# Tuning a minibinder against a NUDIX hydrolase

The surface this binder covered was mostly helical, edged by loops and a short piece of strand, and it mixed small hydrophobic side chains with acidic and basic ones. It belongs to a NUDIX hydrolase from Hyphomicrobiales, and an 89-residue minibinder met it mainly with its β-strands.

Target sequence: MIPPSTTLMEKKKNRLDDGRYLQVAALAYRVEHDDLQVLLVTSRRTRRWVLPKGWPIPGKTLPEAAKQEAWEEAGIKGHIQPEPVGCYFYQKNDMGKNKDKTGLFRVAVYALAFSHQEKNWPECKERSLEWVSPEIAAARVREPDLQKLLAAFPAYIAHKNP

Starting binder: MEIILRNNRAIVYENVFPIKNKKGKTYRLRLRIVVFIDKKDNKPKVFGISAVLIEVSKGGKTATIYVSTLKKDLEEGKKIVEEVKKKYQ

The predicted pose of the binder on its target:
């Protein structure tokens, strides 16, 4: 659980010129049994399939922050790409205990080439993890732009590794 | 094509074509088509076509994976979209 004061300060620092809040996500991928797979995790509260994501971290680049979230949420280590694959948007209208999370968000997505998974990591007991093909991942997430990004990911990887 | 996943948001179709080049090397060309169901009108909208050429090695080891979207596959995908629309009218 993120302390309210820390979350509020991060939202202030990460507000874009258009009023949206910036977050970062890691799209971890691997080749397993001749198949391209990507990693999804369940969100804590709604238990929806999502990418590991979080706020930018002061003193770190955006891809470095996304890599940190992959480790914290899924225990994943690897090599993160410096340029984003793309972005997606979501709106959070939850007026519950975390009011500072209400708003329109833009999530920058960075591809992370999987190396290994740690045995223990901060959120290992809080989230389910699944490695699936990009096409299956696109069908499981709910955000339309994320669905499109995942469905296009095989083409992105093909262009990066000609 | 076979349906490998269907839920209230998406349908994923797959077809796999065996390919053997002139040197006798065997590949699998895996075509997948992702169709999203638009929540506003409950109608299928094709989003993506994935074509992967998978080299099949002797001994069962993982082959090199190539992931590409071909222009030809995109036009073929448009035809498949119309077929899918007929099926789900």

All structures and outcomes here were computed, and none was checked by experiment. At each step, a script made substitutions in the working design, the best binder up to that point. Substitutions always refer to the binder.

## Step 1: L5I/N7Q/R9K/R32Q

L5I/N7Q/R9K/R32Q seemed to hurt predicted binding. L5 had rested against the target's I136 and A139, N7 and R9 had hydrogen-bonded to the target backbone at A139 and R140, and R32 had formed a salt bridge with the target's E135. The variant could not be placed reliably. Even conservative swaps alter reach and geometry, but the blame could not be divided among them.

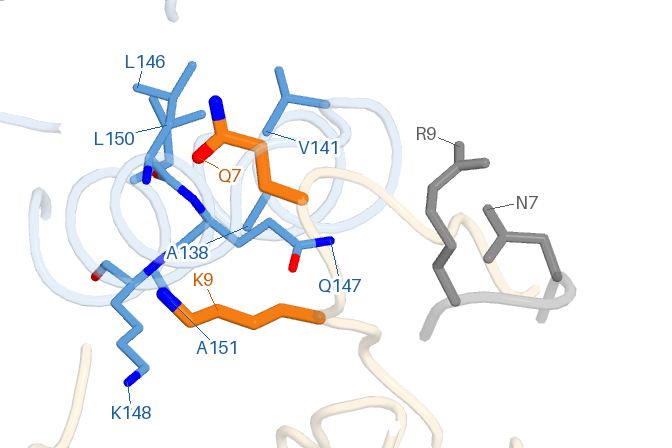
R9K and N7Q overlaid on the earlier pose near the target's A138, V141 and Q147, with old side chains gray, new ones orange and target residues blue. Only one of the repeated predictions is pictured each time, with dashes for its possible hydrogen bonds; a bond that most other predictions lack is treated as absent in the text.

## Step 2: N7F/F36Y

Versus the working design, N7F/F36Y was predicted to bind worse. Phenylalanine cannot make the side-chain hydrogen bond that N7 offered the target's A139, and tyrosine added a hydroxyl where F36 met the target's A138 and Q147. Either could have mattered, since no dependable pose emerged.

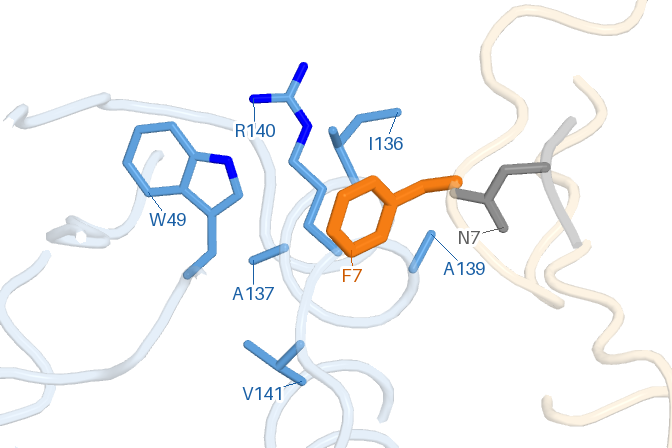
N7F overlaid on the earlier pose, near the target's I136, A139 and R140.

## Step 3: R9E/F36V

What R9E/F36V did, basically, was reduce predicted binding. R9 sat near the target's like-charged R142, so glutamate might have looked attractive. However, it could not donate R9's hydrogen bond to the target backbone, and valine offered much less surface than F36. The variant's placement was too uncertain to separate these effects.

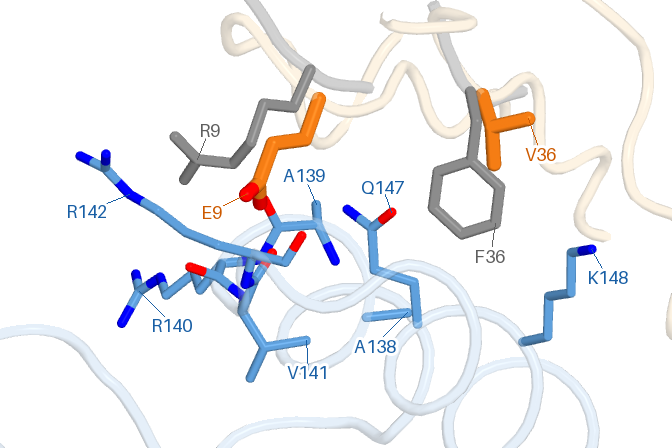
R9E and F36V overlaid on the earlier pose, near the target's A138, R140, R142 and Q147.

## Step 4: Y88L

Y88L came out as affinity-reducing in the prediction. Y88, in the binder's helix, had no consistent contact with the target, yet the variant lacked a reliable pose. The contacts did not explain this result.

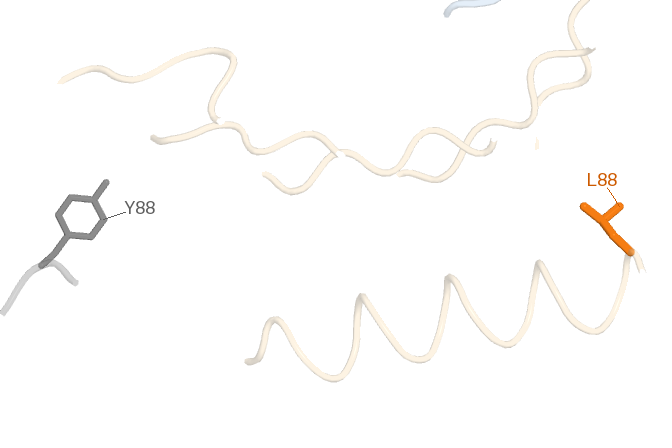
Y88L overlaid on the earlier pose, with no target residue close enough to draw.

## Step 5: V46E/G48Y

Built from the working design, V46E/G48Y was the stronger binder in the model. Neither position, both in strand 4, had previously engaged the target consistently. Now E46 formed a salt bridge with the target's K148, while Y48 lay against K148 and A151. The binder's I4 and F36 also reached the target's I136 and A151, respectively, though S50 lost touch with its P154.

Charge pairing and extra buried surface probably explained the gain, but their shares were unknown. Both substitutions were carried forward.

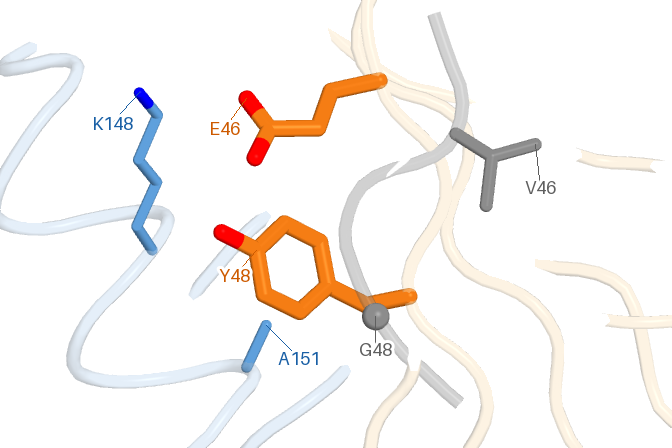
G48Y and V46E beside the target's K148 and A151.

## Step 6: L5P/K45T/E46Q/A63R

L5P/K45T/E46Q/A63R appeared to hurt predicted binding badly. Proline tends to disrupt strands such as the one holding L5, and glutamine removed the charge that paired E46 with the target's K148. K45 and A63 had made no lasting target contacts. With no trustworthy pose, these remained only possible causes.

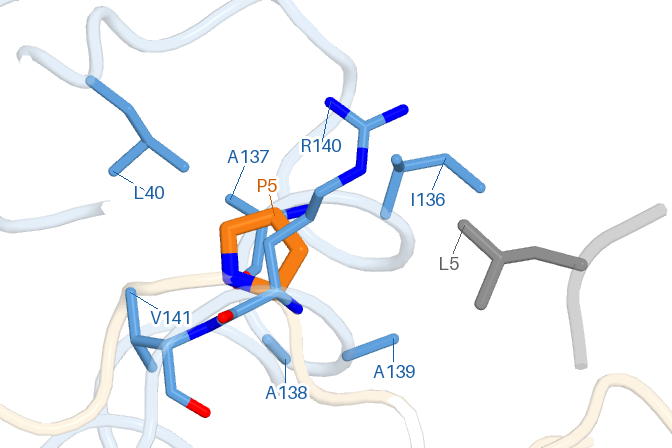
L5P overlaid on the earlier pose, near the target's I136, A139 and R140.

## Step 7: R30H

Compared with the working design, R30H was expected to bind far worse. R30, in strand 3, had formed a salt bridge with the target's D35, and the variant could not be positioned with confidence. Histidine is shorter and usually uncharged, so this lone substitution suggested that the site needed arginine's reach, its charge or both.

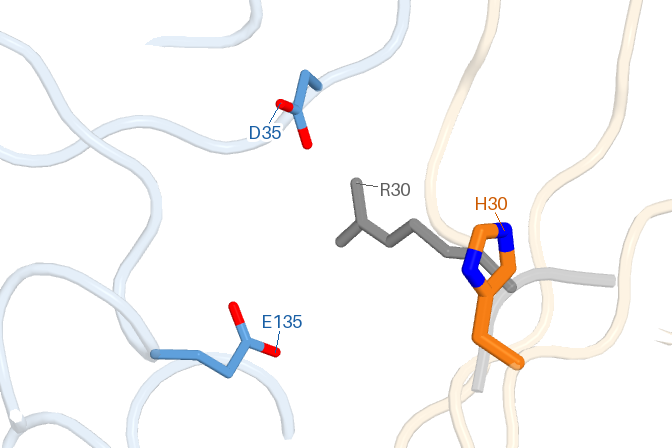
R30H overlaid on the earlier pose, near the target's D35 and E135.

## Step 8: R30N/R32H/F36M/V67I

The effect of R30N/R32H/F36M/V67I was a sharp drop in predicted binding. It removed the arginines paired with the target's D35 and E135, along with the ring against its A138, Q147 and A151. V67 had only grazed the target's A158. No reliable pose remained, and although losing R30 was a likely contributor, it was not isolated here.

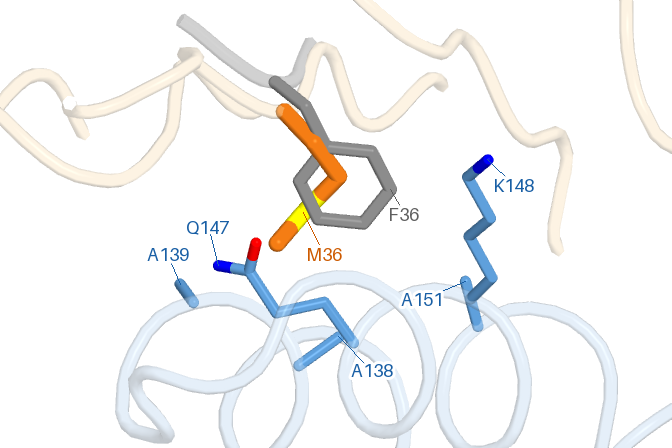
F36M overlaid on the earlier pose, near the target's A138, Q147 and A151.

## Step 9: N7D/R32Y/K39E/Y48G

The prediction classed N7D/R32Y/K39E/Y48G as strongly affinity-reducing. Aspartate could not donate N7's hydrogen bond to the target's A139, tyrosine lacked R32's charge for its E135, and glycine stripped away the ring covering its K148 and A151. K39 had no regular target partner. The pose was uncertain, and the losses may have added up.

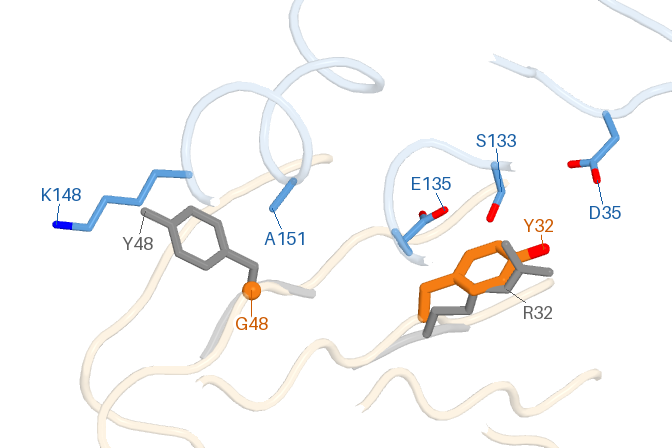
R32Y and Y48G overlaid on the earlier pose, near the target's E135, K148 and A151.

## Step 10: L5E

The L5E variant was modelled as a much stronger binder than the working design. Leucine in strand 1 had touched the target's I136 and A139. Glutamate kept the I136 contact and traded A139 for R140, with which it formed a salt bridge. Its methylene groups could apparently serve the hydrophobic neighbour while its tip met the charged one.

Elsewhere, R30 gained a hydrogen bond to the target's D34 backbone, and R32 gained a salt bridge to its D35 while losing a hydrogen bond to its S133. L5E was carried forward.

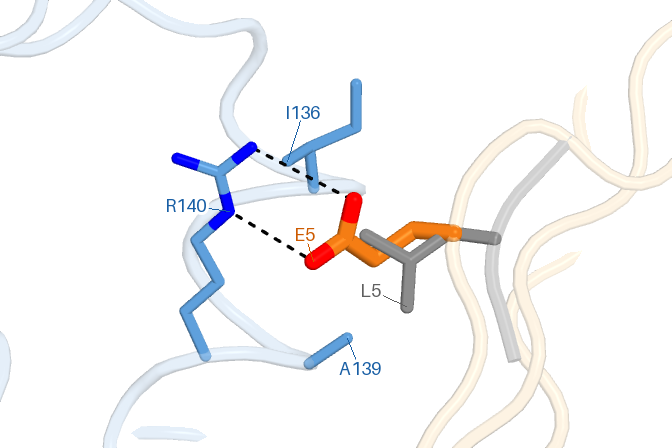
L5E beside the target's I136, A139 and R140.

## Step 11: N42G/T64I

N42G/T64I seemed not to matter for predicted binding. Loop position 42 made no consistent target contact with either residue. In strand 5, I64 reached the target's V31, which threonine had not, but the pair brought no clear benefit and was not kept.

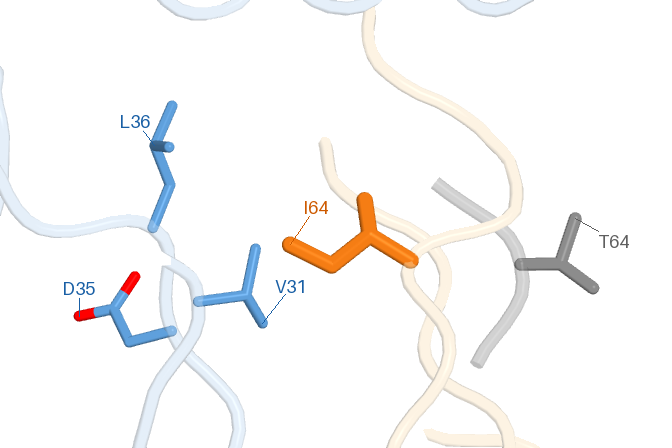
T64I near the target's V31, D35 and L36.

## Step 12: E5K/R32F/F36L/E46R

Against the working design, E5K/R32F/F36L/E46R was predicted to bind far worse. It put positive charges opposite the target's R140 and K148, removed R32's salt bridges to its D35 and E135, and shrank F36. The model found no convincing pose. Mismatched charge was a plausible cause, though no single substitution could be blamed.

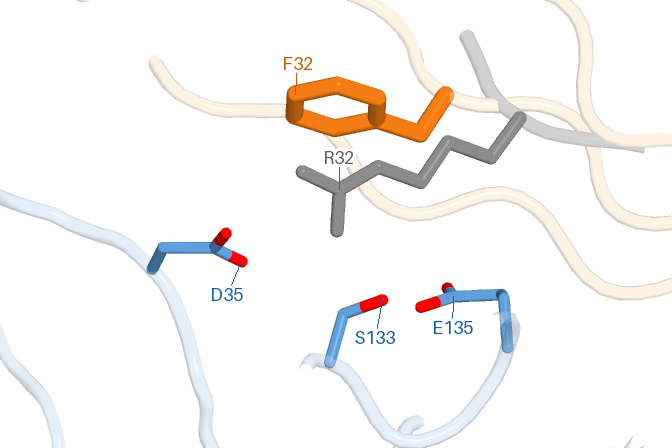
R32F overlaid on the earlier pose, near the target's D35, S133 and E135.

## Step 13: V52Y/Y66V/K71M/D73S

What V52Y/Y66V/K71M/D73S did was boost predicted binding. V52 in strand 4 had not engaged the target consistently, whereas Y52 hydrogen-bonded to the target's E135 and lay against E135 and P154. The binder's I65 also settled onto the target's P154, I157 and A158, while Y48 lost contact with its K148.

Positions 66, 71 and 73 had no persistent target contacts before or after. Y52 was therefore the most visible explanation, but the others could have acted through the fold. All four were carried forward.

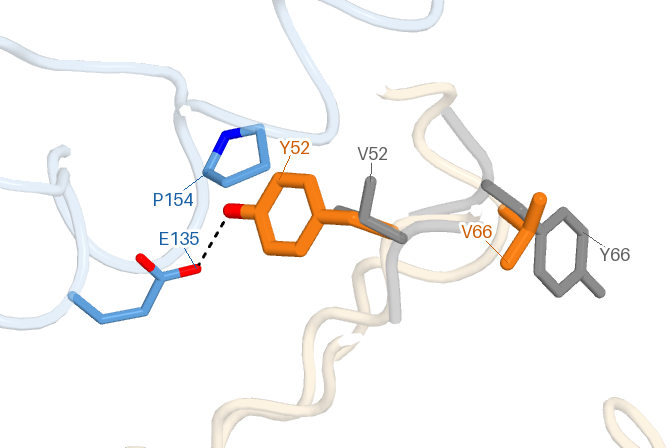
V52Y and Y66V, shown with the target's E135 and P154.

## Step 14: E5H/R9Y/R30N/R32K

E5H/R9Y/R30N/R32K was computed to be strongly affinity-reducing. H5 still touched the target's I136 and R140 but made no salt bridge. Y9 hydrogen-bonded to the target's R142, giving up R9's bonds to the backbone of R140 and V141. N30 only brushed the target's D34, and K32 kept the salt bridge to its D35 but not to E135. The combined loss of charge pairs probably outweighed what remained.

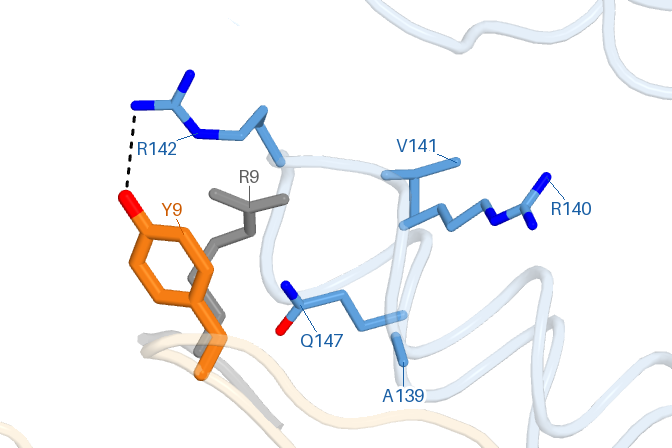
R9Y near the target's R140, V141 and R142.

## Step 15: E5F

Made from the working design, E5F was the weaker binder in the prediction. Phenylalanine covered the target's I136, A139 and R140 but could not form the salt bridge. Together with L5E, this suggested that negative charge was worth more here than hydrophobic bulk.

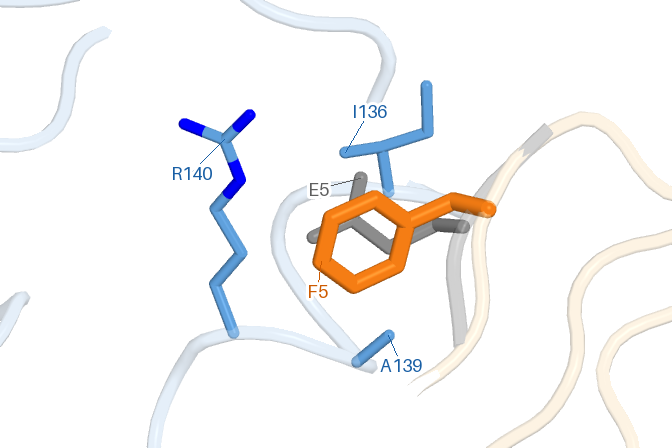
E5F beside the target's I136, A139 and R140.

## Step 16: R32I

R32I seemed to hurt predicted binding. Isoleucine still leaned on the target's E135, but the salt bridges to D35 and E135 disappeared, as did R30's hydrogen bond to the target's D34 backbone. Nonpolar contact alone was apparently a poor replacement for a positive charge between two acids.

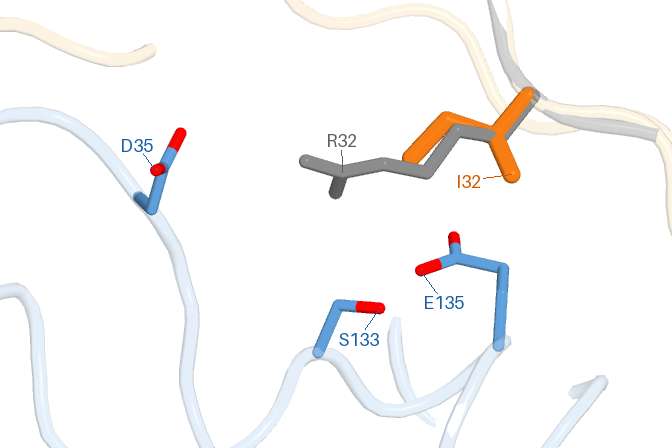
R32I near the target's D35, S133 and E135.

## Step 17: V12I/E46I/Y52R/K61M

Versus the working design, V12I/E46I/Y52R/K61M was expected to bind much worse. It removed E46's salt bridge to the target's K148 and the Y52 ring against its E135 and P154. It also enlarged V12 beside the target's E135 and neutralized K61, which had skimmed its D34. Arginine might have paired with E135, but no reliable pose supported that or singled out a cause.

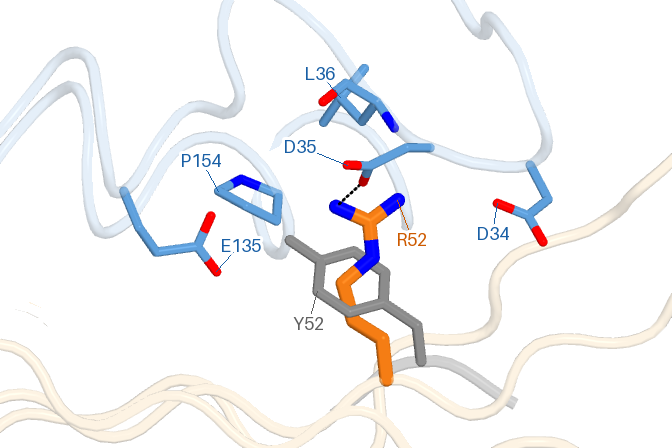
Y52R overlaid on the earlier pose, near the target's D35, E135 and P154.

## The final design

The best design came from step 13 and carried L5E/V46E/G48Y/V52Y/Y66V/K71M/D73S. It had a confidently modelled interface and was predicted to bind far better than the starting binder.

Final binder: MEIIERNNRAIVYENVFPIKNKKGKTYRLRLRIVVFIDKKDNKPKEFYISAYLIEVSKGGKTATIVVSTLMKSLEEGKKIVEEVKKKYQ

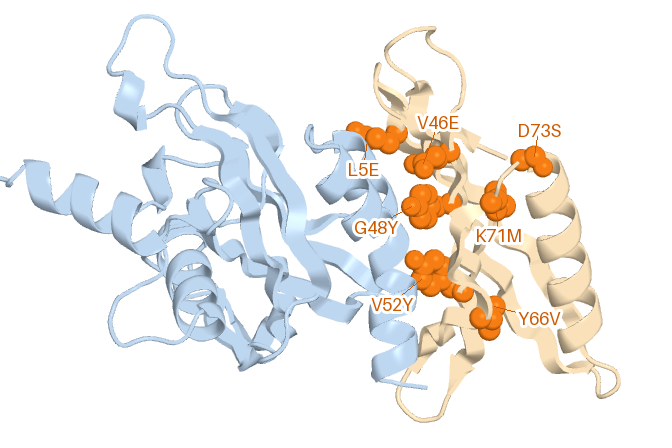
The whole final complex, with the target pale blue, the binder pale orange and side chains that differ from the start as orange spheres.

## What this target wants

Above all, the predictions favored matched charges. Single substitutions supported glutamate at binder position 5, facing the target's R140, and arginines at 30 and 32, facing its acidic D34, D35 and E135. E46 opposite the target's K148 fitted the same pattern, though it was never changed alone.

With less direct evidence, they favored aromatic rings on the helical surface: F36 and Y48 around the target's A151, and Y52 against its P154 with a hydroxyl for E135. Hydrogen-bond donors N7 and R9 held the target backbone from A139 to V141.

The predictions argued against trading salt bridges for hydrophobic contact or shortening the arginines at 30 and 32, and more tentatively against placing positive charge at 5 or 46. Positions away from the interface also called for care, since Y88L alone weakened predicted binding.